The starting design is a nanobody modelled against a bacterial toxin of the PemK/MazF family, from a type II toxin-antitoxin system.

Target: MIQPGEIYMADFGLAGPHPVIVVSREELNRGRYALVVVCTSARFAVRRKLSNCVAQCENILSLDQSQIDLVVGPIGRLDEESLRQVIKAIGYVIKSNCTPL

Starting nanobody: QVQLVESGGGLVQAGDSLTLSCAASGRTSSINNMGWFRQHPGKEREFVASIEWSDGERYYADSVKGRFTISRDDVKNMVYLQMNSLKPEDTAVYYCAALVLEFYGHYFALPFYWGQGTQVTVSS

Computed backbone of the complex, before any changes:
Amino acid sequence: MIQPGEIYMADFGLAGPHPVIVVSREELNRGRYALVVVCTSARFAVRRKLSNCVAQCENILSLDQSQIDLVVGPIGRLDEESLRQVIKAIGYVIKSNCTPL
Amino acid sequence: QVQLVESGGGLVQAGDSLTLSCAASGRTSSINNMGWFRQHPGKEREFVASIEWSDGERYYADSVKGRFTISRDDVKNMVYLQMNSLKPEDTAVYYCAALVLEFYGHYFALPFYWGQGTQVTVSS
């Protein structure tokens, strides 16, 4: 079962496989979906240096777990402090950027 | 930026051993996970092995478990892949990879870096 902070390869069809980091809680991960952050190739990140690094917090997806390569299993993990800081940054982006008019 | 340089590839016989090395340079203090992928002709890159940098936890693809061992040298910022009992199906270009986690104020970036690759060919 996938756990928060674990890194997996995920299948995005024509966009190809990408590493994703699980950020959803264990009880959500028991369901069909998981919340993930998609990792960006550094070649693209370097070529799109403008606000792309800042926008990484916006690359959050609700992903059907059938797209996650559970056969290979986890390919890495964020340590607990790194995961905590990532989740904090996601919370900041969601709260500060979603003011209705 | 992080730069990754692989070495140690070559042509070997089935059953042989080979050690791949990867040297990381640049902003290496932000490396979170480092490891190896491989690419067979005409296929997507597939995961081989990795190590989590803070506590040394290791991950392996099932196809290499028991035959390959990943290790690191923190002082030299090196990662090694010891490949034992090599099979023809291990023939691929092997890429070193690093996941970096960087924080910028309230935001973060998760760039994933690749080396240029080193060829491993295992003949029967």

Numbering runs sequentially along each chain, with no antibody scheme. The structures here are computed, so every effect on binding is a prediction.

The nanobody's CDR3 loop lies across a largely hydrophobic surface, including the target's I21, V37, V86 and V93, and pairs backbone to backbone with target T40 and A42. CDR1 and CDR2 meet the target's P74 to R77, while the framework rests on target M9, P17, V72 and I75. Below, changed residues belong to the binder, and the residues they touch belong to the target.

Q: Y59 rests on P74, I75 and G76, while L110 touches I21, V37 and C39 and pairs with T40's backbone. Where does a design with Y59D and L110I land against the start?

A: Far below it in predicted binding, with no reliable pose. A charge replacing a packed ring could be responsible, as could the differently branched isoleucine.

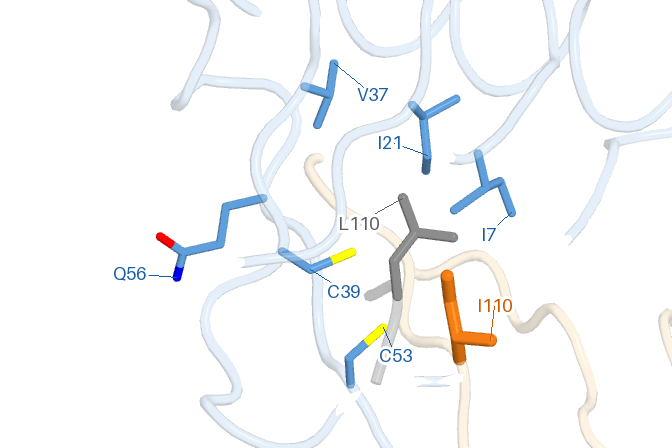
L110I near target I21, V37 and C39, with the old side chain gray, the new one orange and target residues blue. These views use one predicted model apiece and draw its polar contacts as dashes; the text goes by what most predictions agree on, which may be fewer bonds.

Q: E52 sits near the like-charged D79, E57 forms a salt bridge with R77, and L101 touches S82 and V86. Could E52D, E57S and L101I tighten the hold?

A: No, the predicted hold is far looser, and the binder finds no convincing position. Serine cannot keep the salt bridge, which may contribute.

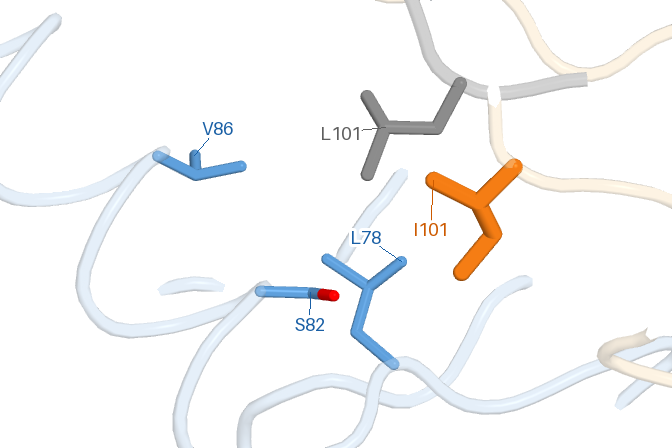
L101I beside target L78, S82 and V86.

Q: N33 hydrogen-bonds to R77's backbone, E57 pairs with its charge, and L99 touches C39. Are N33Y, E57D and L99D predicted to strengthen binding?

A: No, it appears far weaker, with no dependable pose. One suspect is D99, which brings a charge to a nonpolar spot.

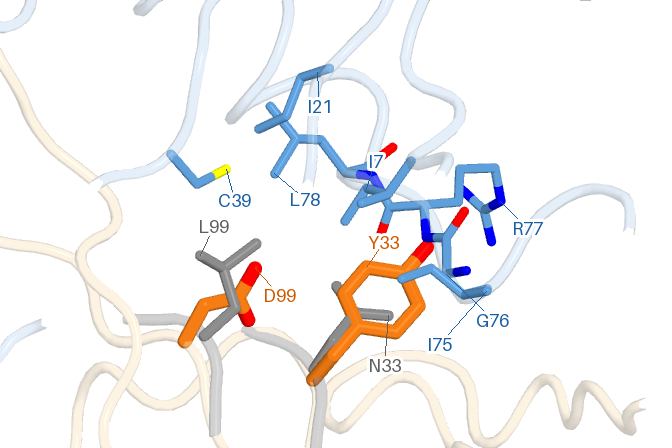
N33Y and L99D laid onto the earlier pose, near target C39, I75 and R77.

Q: S50 hydrogen-bonds to I75's backbone, L99 meets C39, and F112 lies against P19 and T40. Where do S50W, L99F and F112W leave the design?

A: Far below the start in the prediction, without a settled pose. All three add bulk, so crowding is plausible.

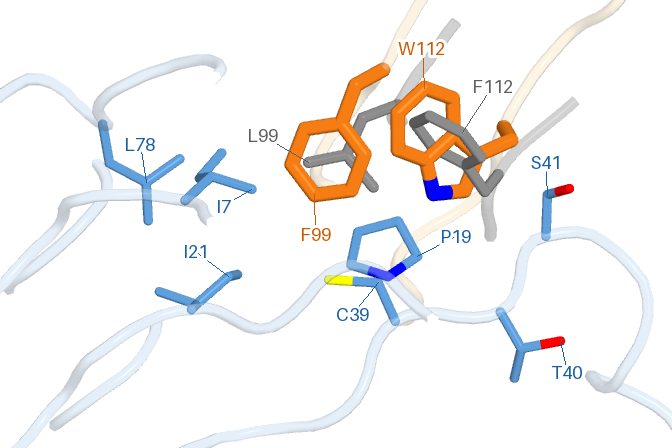
F112W and L99F around target P19, I21 and C39.

Q: Y107 touches V54, C57, Y92 and V93, and F108 nestles among V37, C57, V86, A89 and I90. Could Y107V and F108T give a firmer grip?

A: No, the modelled grip is far weaker, and no trustworthy pose emerges. Two small side chains probably cannot fill the space of two rings.

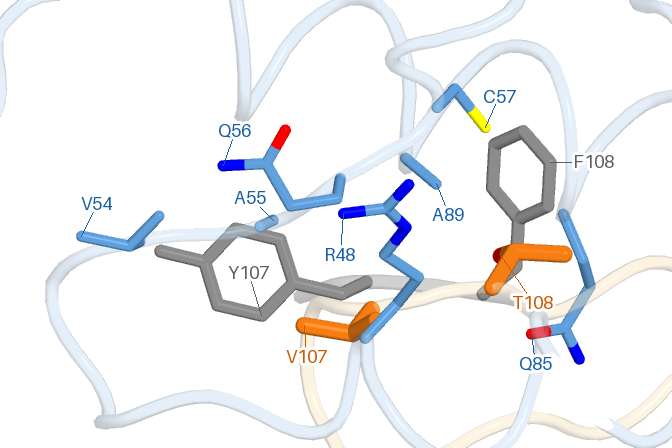
Y107V and F108T near target V54, C57 and A89.

Q: Y59 covers P74 to G76, and F103 touches Q85 and V86. Are Y59N and F103I predicted to bind more strongly?

A: No, binding appears weaker. N59 only grazes its patch and I103 keeps just Q85. Reduced packing probably outweighs gains elsewhere, such as a hydrogen bond from binder N32 to S82.

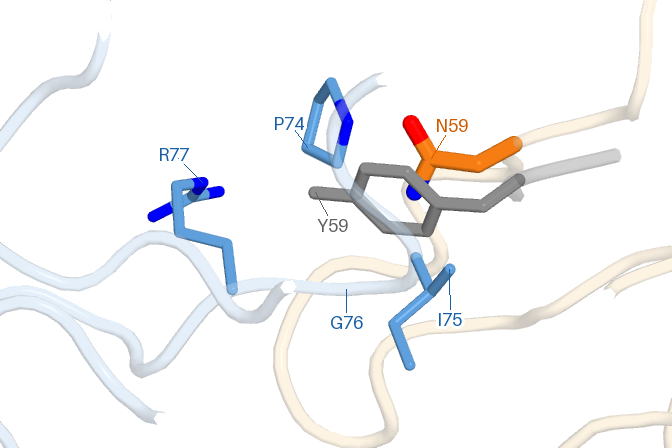
Y59N beside target P74, I75 and G76.

Q: Y104 brushes C53, H106 rests on Y92, and F108 fills its hydrophobic hollow. Where does the combination of Y104L, H106F and F108L land?

A: Far below the start in predicted binding. L104 has no lasting contact, F106 moves to the target's L101, and L108 retains only V86 and A89. Binder L101 and F103 also lose V86, suggesting a broadly loosened loop.

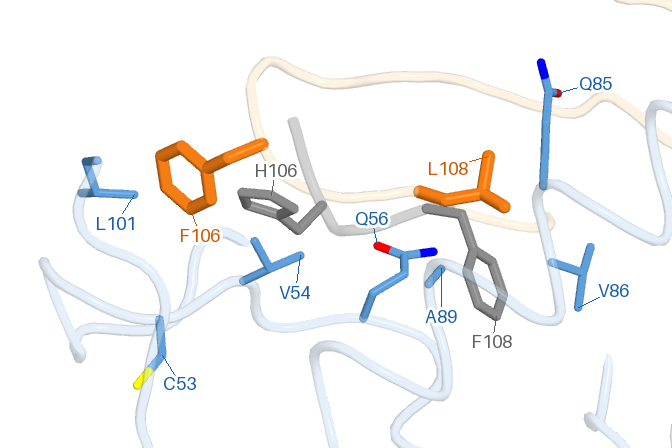
F108L and H106F near target V86, A89 and L101.

Q: N33 hydrogen-bonds to R77's backbone, and P111 touches A42. Could N33L and P111D tighten the hold?

A: Yes, the predicted hold is tighter, and both changes carry forward in the best design so far. L33 lies against I75 and G76, and D111 keeps A42. Binder E52 now bonds to R77's backbone and escapes D79, though binder D55 loses its salt bridge. Added packing and less repulsion may explain the gain, but neither change is tested alone.

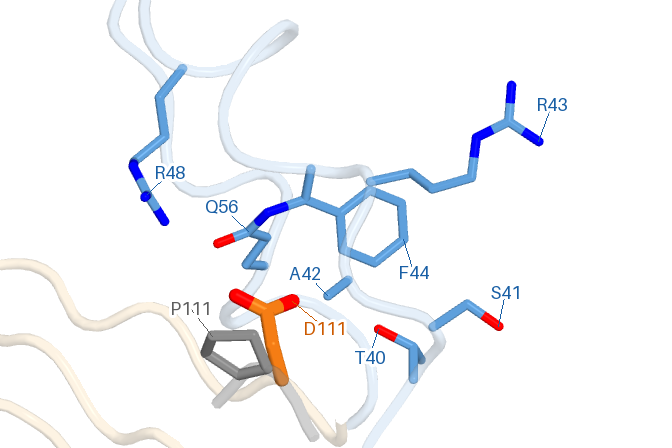
P111D near target T40, A42 and R43.

Q: S54 skims D79, L99 now touches I7 and C39, and H106 meets Y92. Are S54H, L99Q and H106F predicted to improve binding?

A: No, it appears far weaker, with no credible pose. Polar glutamine may suit the greasy site at 99 poorly, though phenylalanine there also belonged to a losing design.

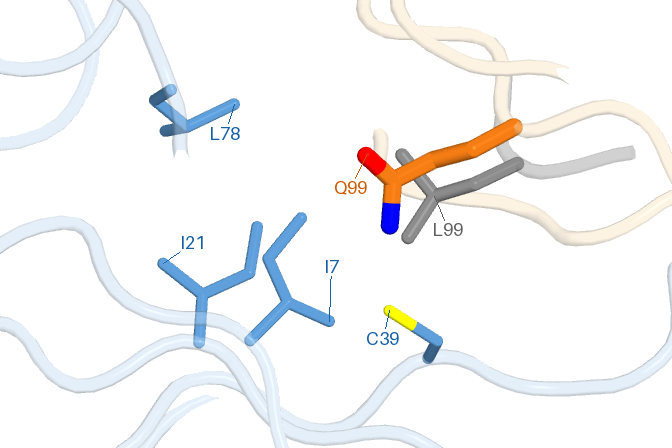
L99Q among target I7, I21 and C39.

Q: L101 touches L78 and V86, Y104 touches R48, and F112 rests on P19 while pairing with T40. Where do L101Y, Y104D and F112Y land?

A: Far below the best design so far in predicted binding. Y112 gains contacts, including a hydrogen bond to H18, but Y101 touches only S82 and D104 has no steady partner. Binder F103 and H106 lose packing too, so the local gain seems outweighed.

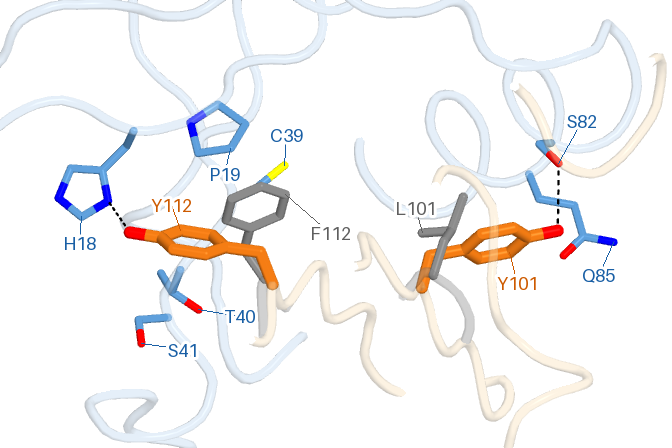
F112Y and L101Y near target H18, P19 and S82.

Q: S50 bonds to I75's backbone, S54 skims D79, and Y59 covers P74 to G76. Could S50Y, S54Q and Y59W grip more tightly?

A: No, the predicted grip is far looser, with no reliable pose. Both designs with a large ring at 50 fare this way, suggesting limited room, although each includes other changes.

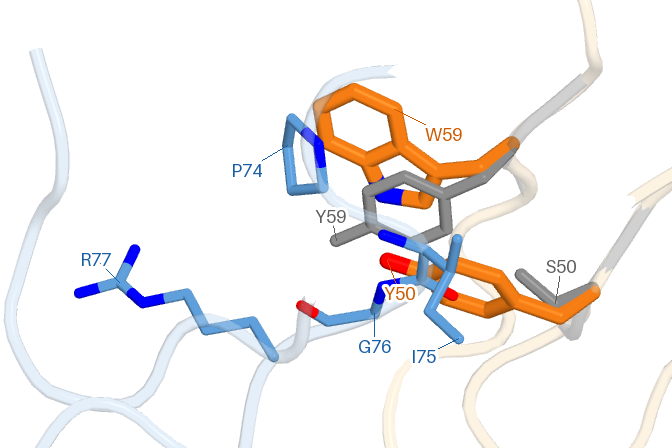
Y59W and S50Y laid onto the earlier pose, beside target P74 to R77.

Q: L101 meets L78 and V86, H106 meets Y92, and D111 meets A42. Are L101Y, H106N and D111I predicted to bind more strongly?

A: No, binding appears far weaker, despite new hydrogen bonds from Y101 to S82 and N106 to Y92. I111 keeps A42. As in the other L101Y design, binder positions 101 and 103 both lose V86, so tyrosine may be too bulky here.

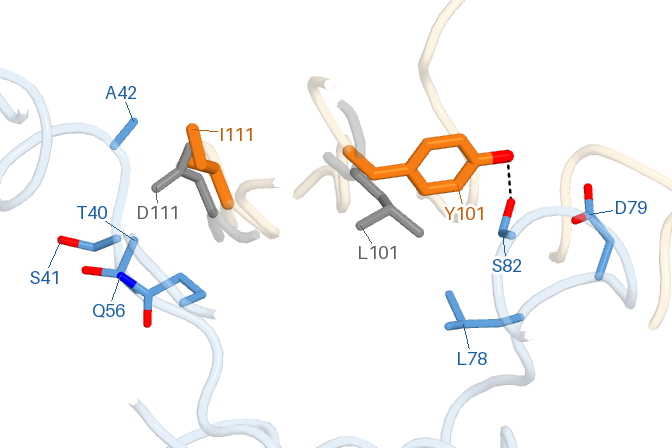
D111I and L101Y near target A42, L78 and S82.

Q: D55 currently has no steady partner. Where does D55I land?

A: On par in predicted binding, so it is not kept. I55 finds no partner either, which probably explains the indifference, though binder S54 gains a hydrogen bond to D79.

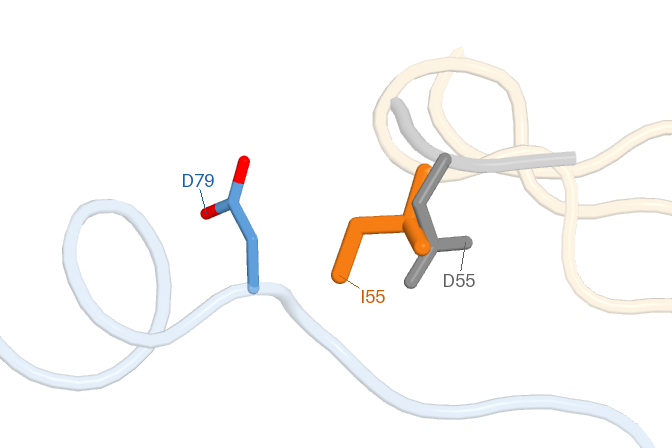
D55I near target D79.

Q: Y107 touches V54, Y92 and V93, F108 touches V37, C57, V86 and A89, and D111 touches A42. Could Y107P, F108M and D111E tighten the hold?

A: No, the modelled hold is looser. P107 trades Y92 for C53, E111 shifts to A45, and M108 keeps only V86 and A89. Like leucine, methionine seems to fill this hollow less completely than phenylalanine.

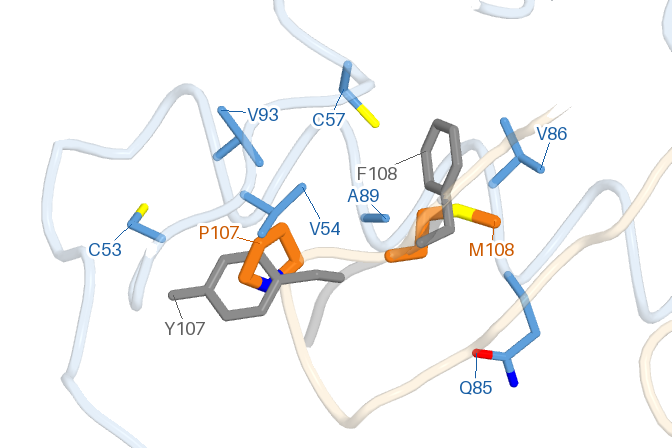
Y107P and F108M near target V54, V86 and V93.

Q: L101 rests on L78 and V86, F112 on P19, and Y113 on A42. Are L101G, F112L and Y113S predicted to strengthen binding?

A: No, it appears far weaker, and the pose moves. L112 still packs, but G101 and S113 lose steady contact, and binder F103 leaves S82, Q85 and V86. Trimming these side chains likely removes support for the loop.

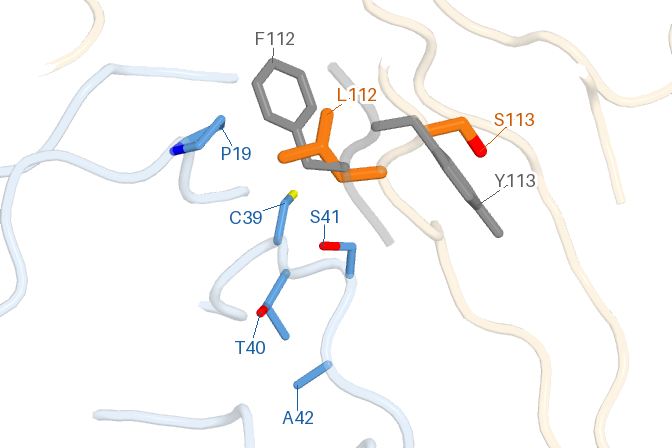
F112L and Y113S near target P19, T40 and A42.

Q: E52 lies against R77 and hydrogen-bonds to its backbone. Where does E52V land?

A: Above the best design so far in predicted binding, and it is kept. V52 hardly reaches R77, but binder D55 regains its salt bridge there and binder S54 settles against D79. Removing one acid from this acid-rich loop plausibly lets its neighbours sit better, which could be worth more than the lost bond.

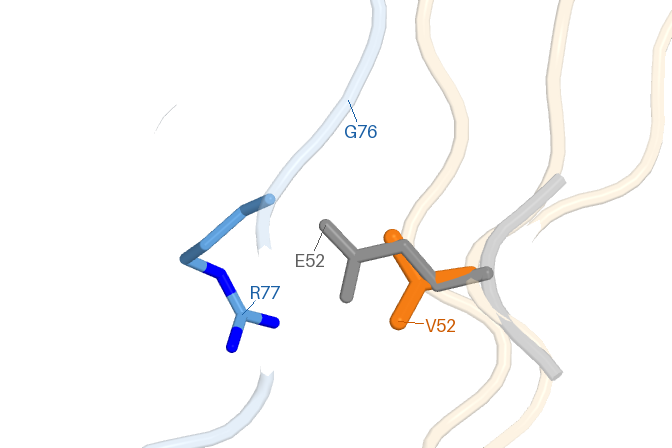
E52V beside target G76 and R77.

Q: S50 bonds to I75's backbone, Y59 covers P74 to G76, and Y107 touches A55, C57, Y92 and V93. Could S50T, Y59F and Y107M give a tighter hold?

A: No, the predicted hold stays similar, and none is kept. T50 preserves the bond, F59 extends to R77, and M107 keeps only V93. The hydroxyl at 59 looks dispensable, though gains and losses may be cancelling.

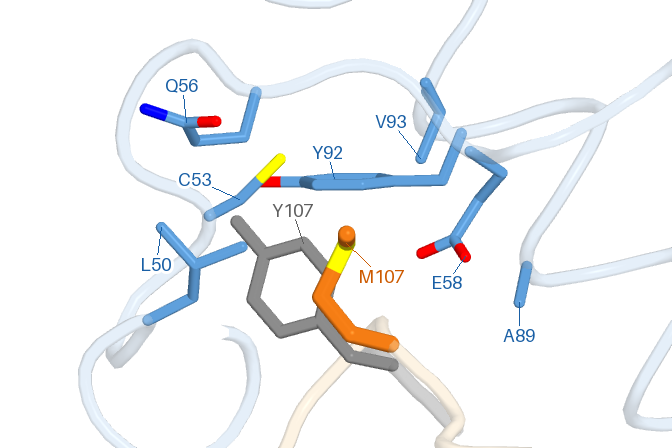
Y107M near target Q56, Y92 and V93.

Q: D55 pairs with R77, F103 touches S82, Q85 and V86, and F112 rests on P19. Are D55E, F103Y and F112I predicted to bind more strongly?

A: No, binding appears weaker. E55 keeps the salt bridge but approaches the like-charged D79, Y103 retains only Q85, and I112 swaps P19 for C39. Repulsion and poorer packing could both contribute.

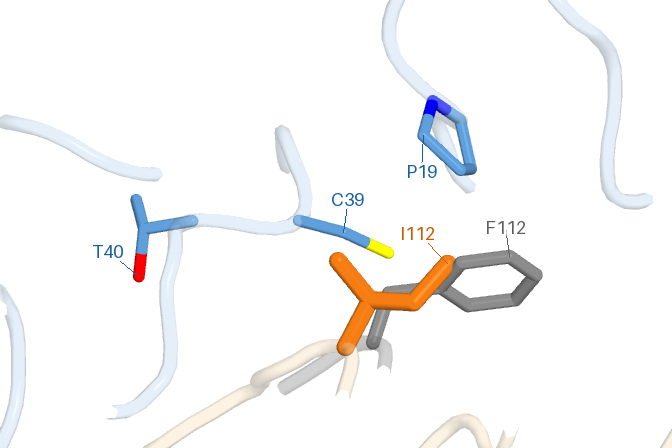
F112I near target P19, C39 and T40.

Q: Y107 touches A55, C57, Y92 and V93, A109 grazes Q56, and L110 touches I21, V37 and C39 while its backbone bonds to Q56. Where do Y107F, A109S and L110V land?

A: Above the best design so far in predicted binding, and all three are kept. F107 holds Y92 and V93 and reaches N52, C53, Q56 and C98. S109 meets F44, V110 pairs with T40's backbone, and binder F108's backbone bonds to Q56. The loop seems to seat more snugly, though the credit cannot be divided.

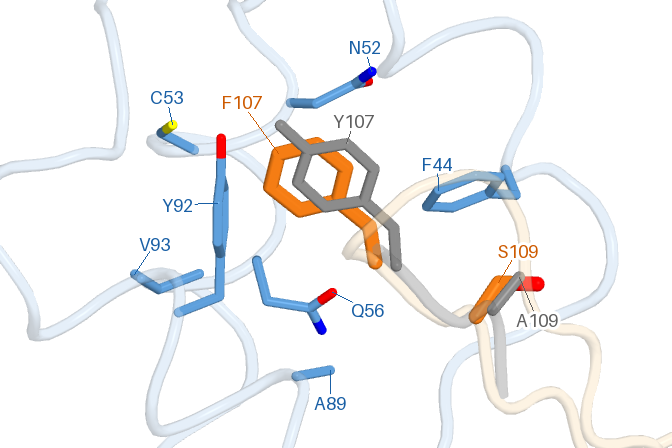
Y107F and A109S near target F44, Q56 and Y92.

The best design overall carries N33L, E52V, Y107F, A109S, L110V and P111D. It has a confidently modelled interface and is predicted to bind far better than the start.

Final nanobody: QVQLVESGGGLVQAGDSLTLSCAASGRTSSINLMGWFRQHPGKEREFVASIVWSDGERYYADSVKGRFTISRDDVKNMVYLQMNSLKPEDTAVYYCAALVLEFYGHFFSVDFYWGQGTQVTVSS

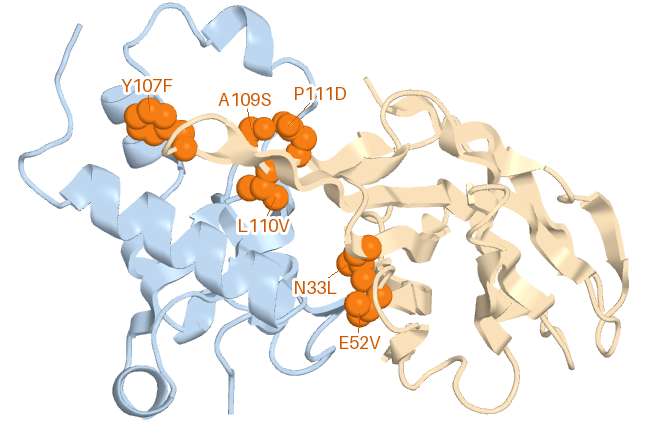
The final complex, with the target pale blue, the binder pale orange and side chains that differ from the start as orange spheres.

The predictions favor a hydrophobic CDR3 of closely matched shape. Binder L99, L101, F103 and F108 cover the target's I7, L78, V37 and V86, while binder F107 reaches target Y92 and V93. Binder V110 and F112 lie against target I21 and P19, and both pair with the backbone of target T40.

Along the target's P74 to R77, the predictions favor leucine at binder position 33, a small hydroxyl at 50 and an aromatic ring at 59. Binder D55 and E57 answer the charge of target R77, while neutral valine beats glutamate at 52, the only gain traced to a single change.

The things to avoid are less certain, because they come from combined changes: large rings at binder positions 50 and 101, polar or charged residues at 99, smaller side chains at 108, and extra negative charge near target D79. Above all, the predictions favor preserving the packing on target V86, whose loss new hydrogen bonds do not appear to repay.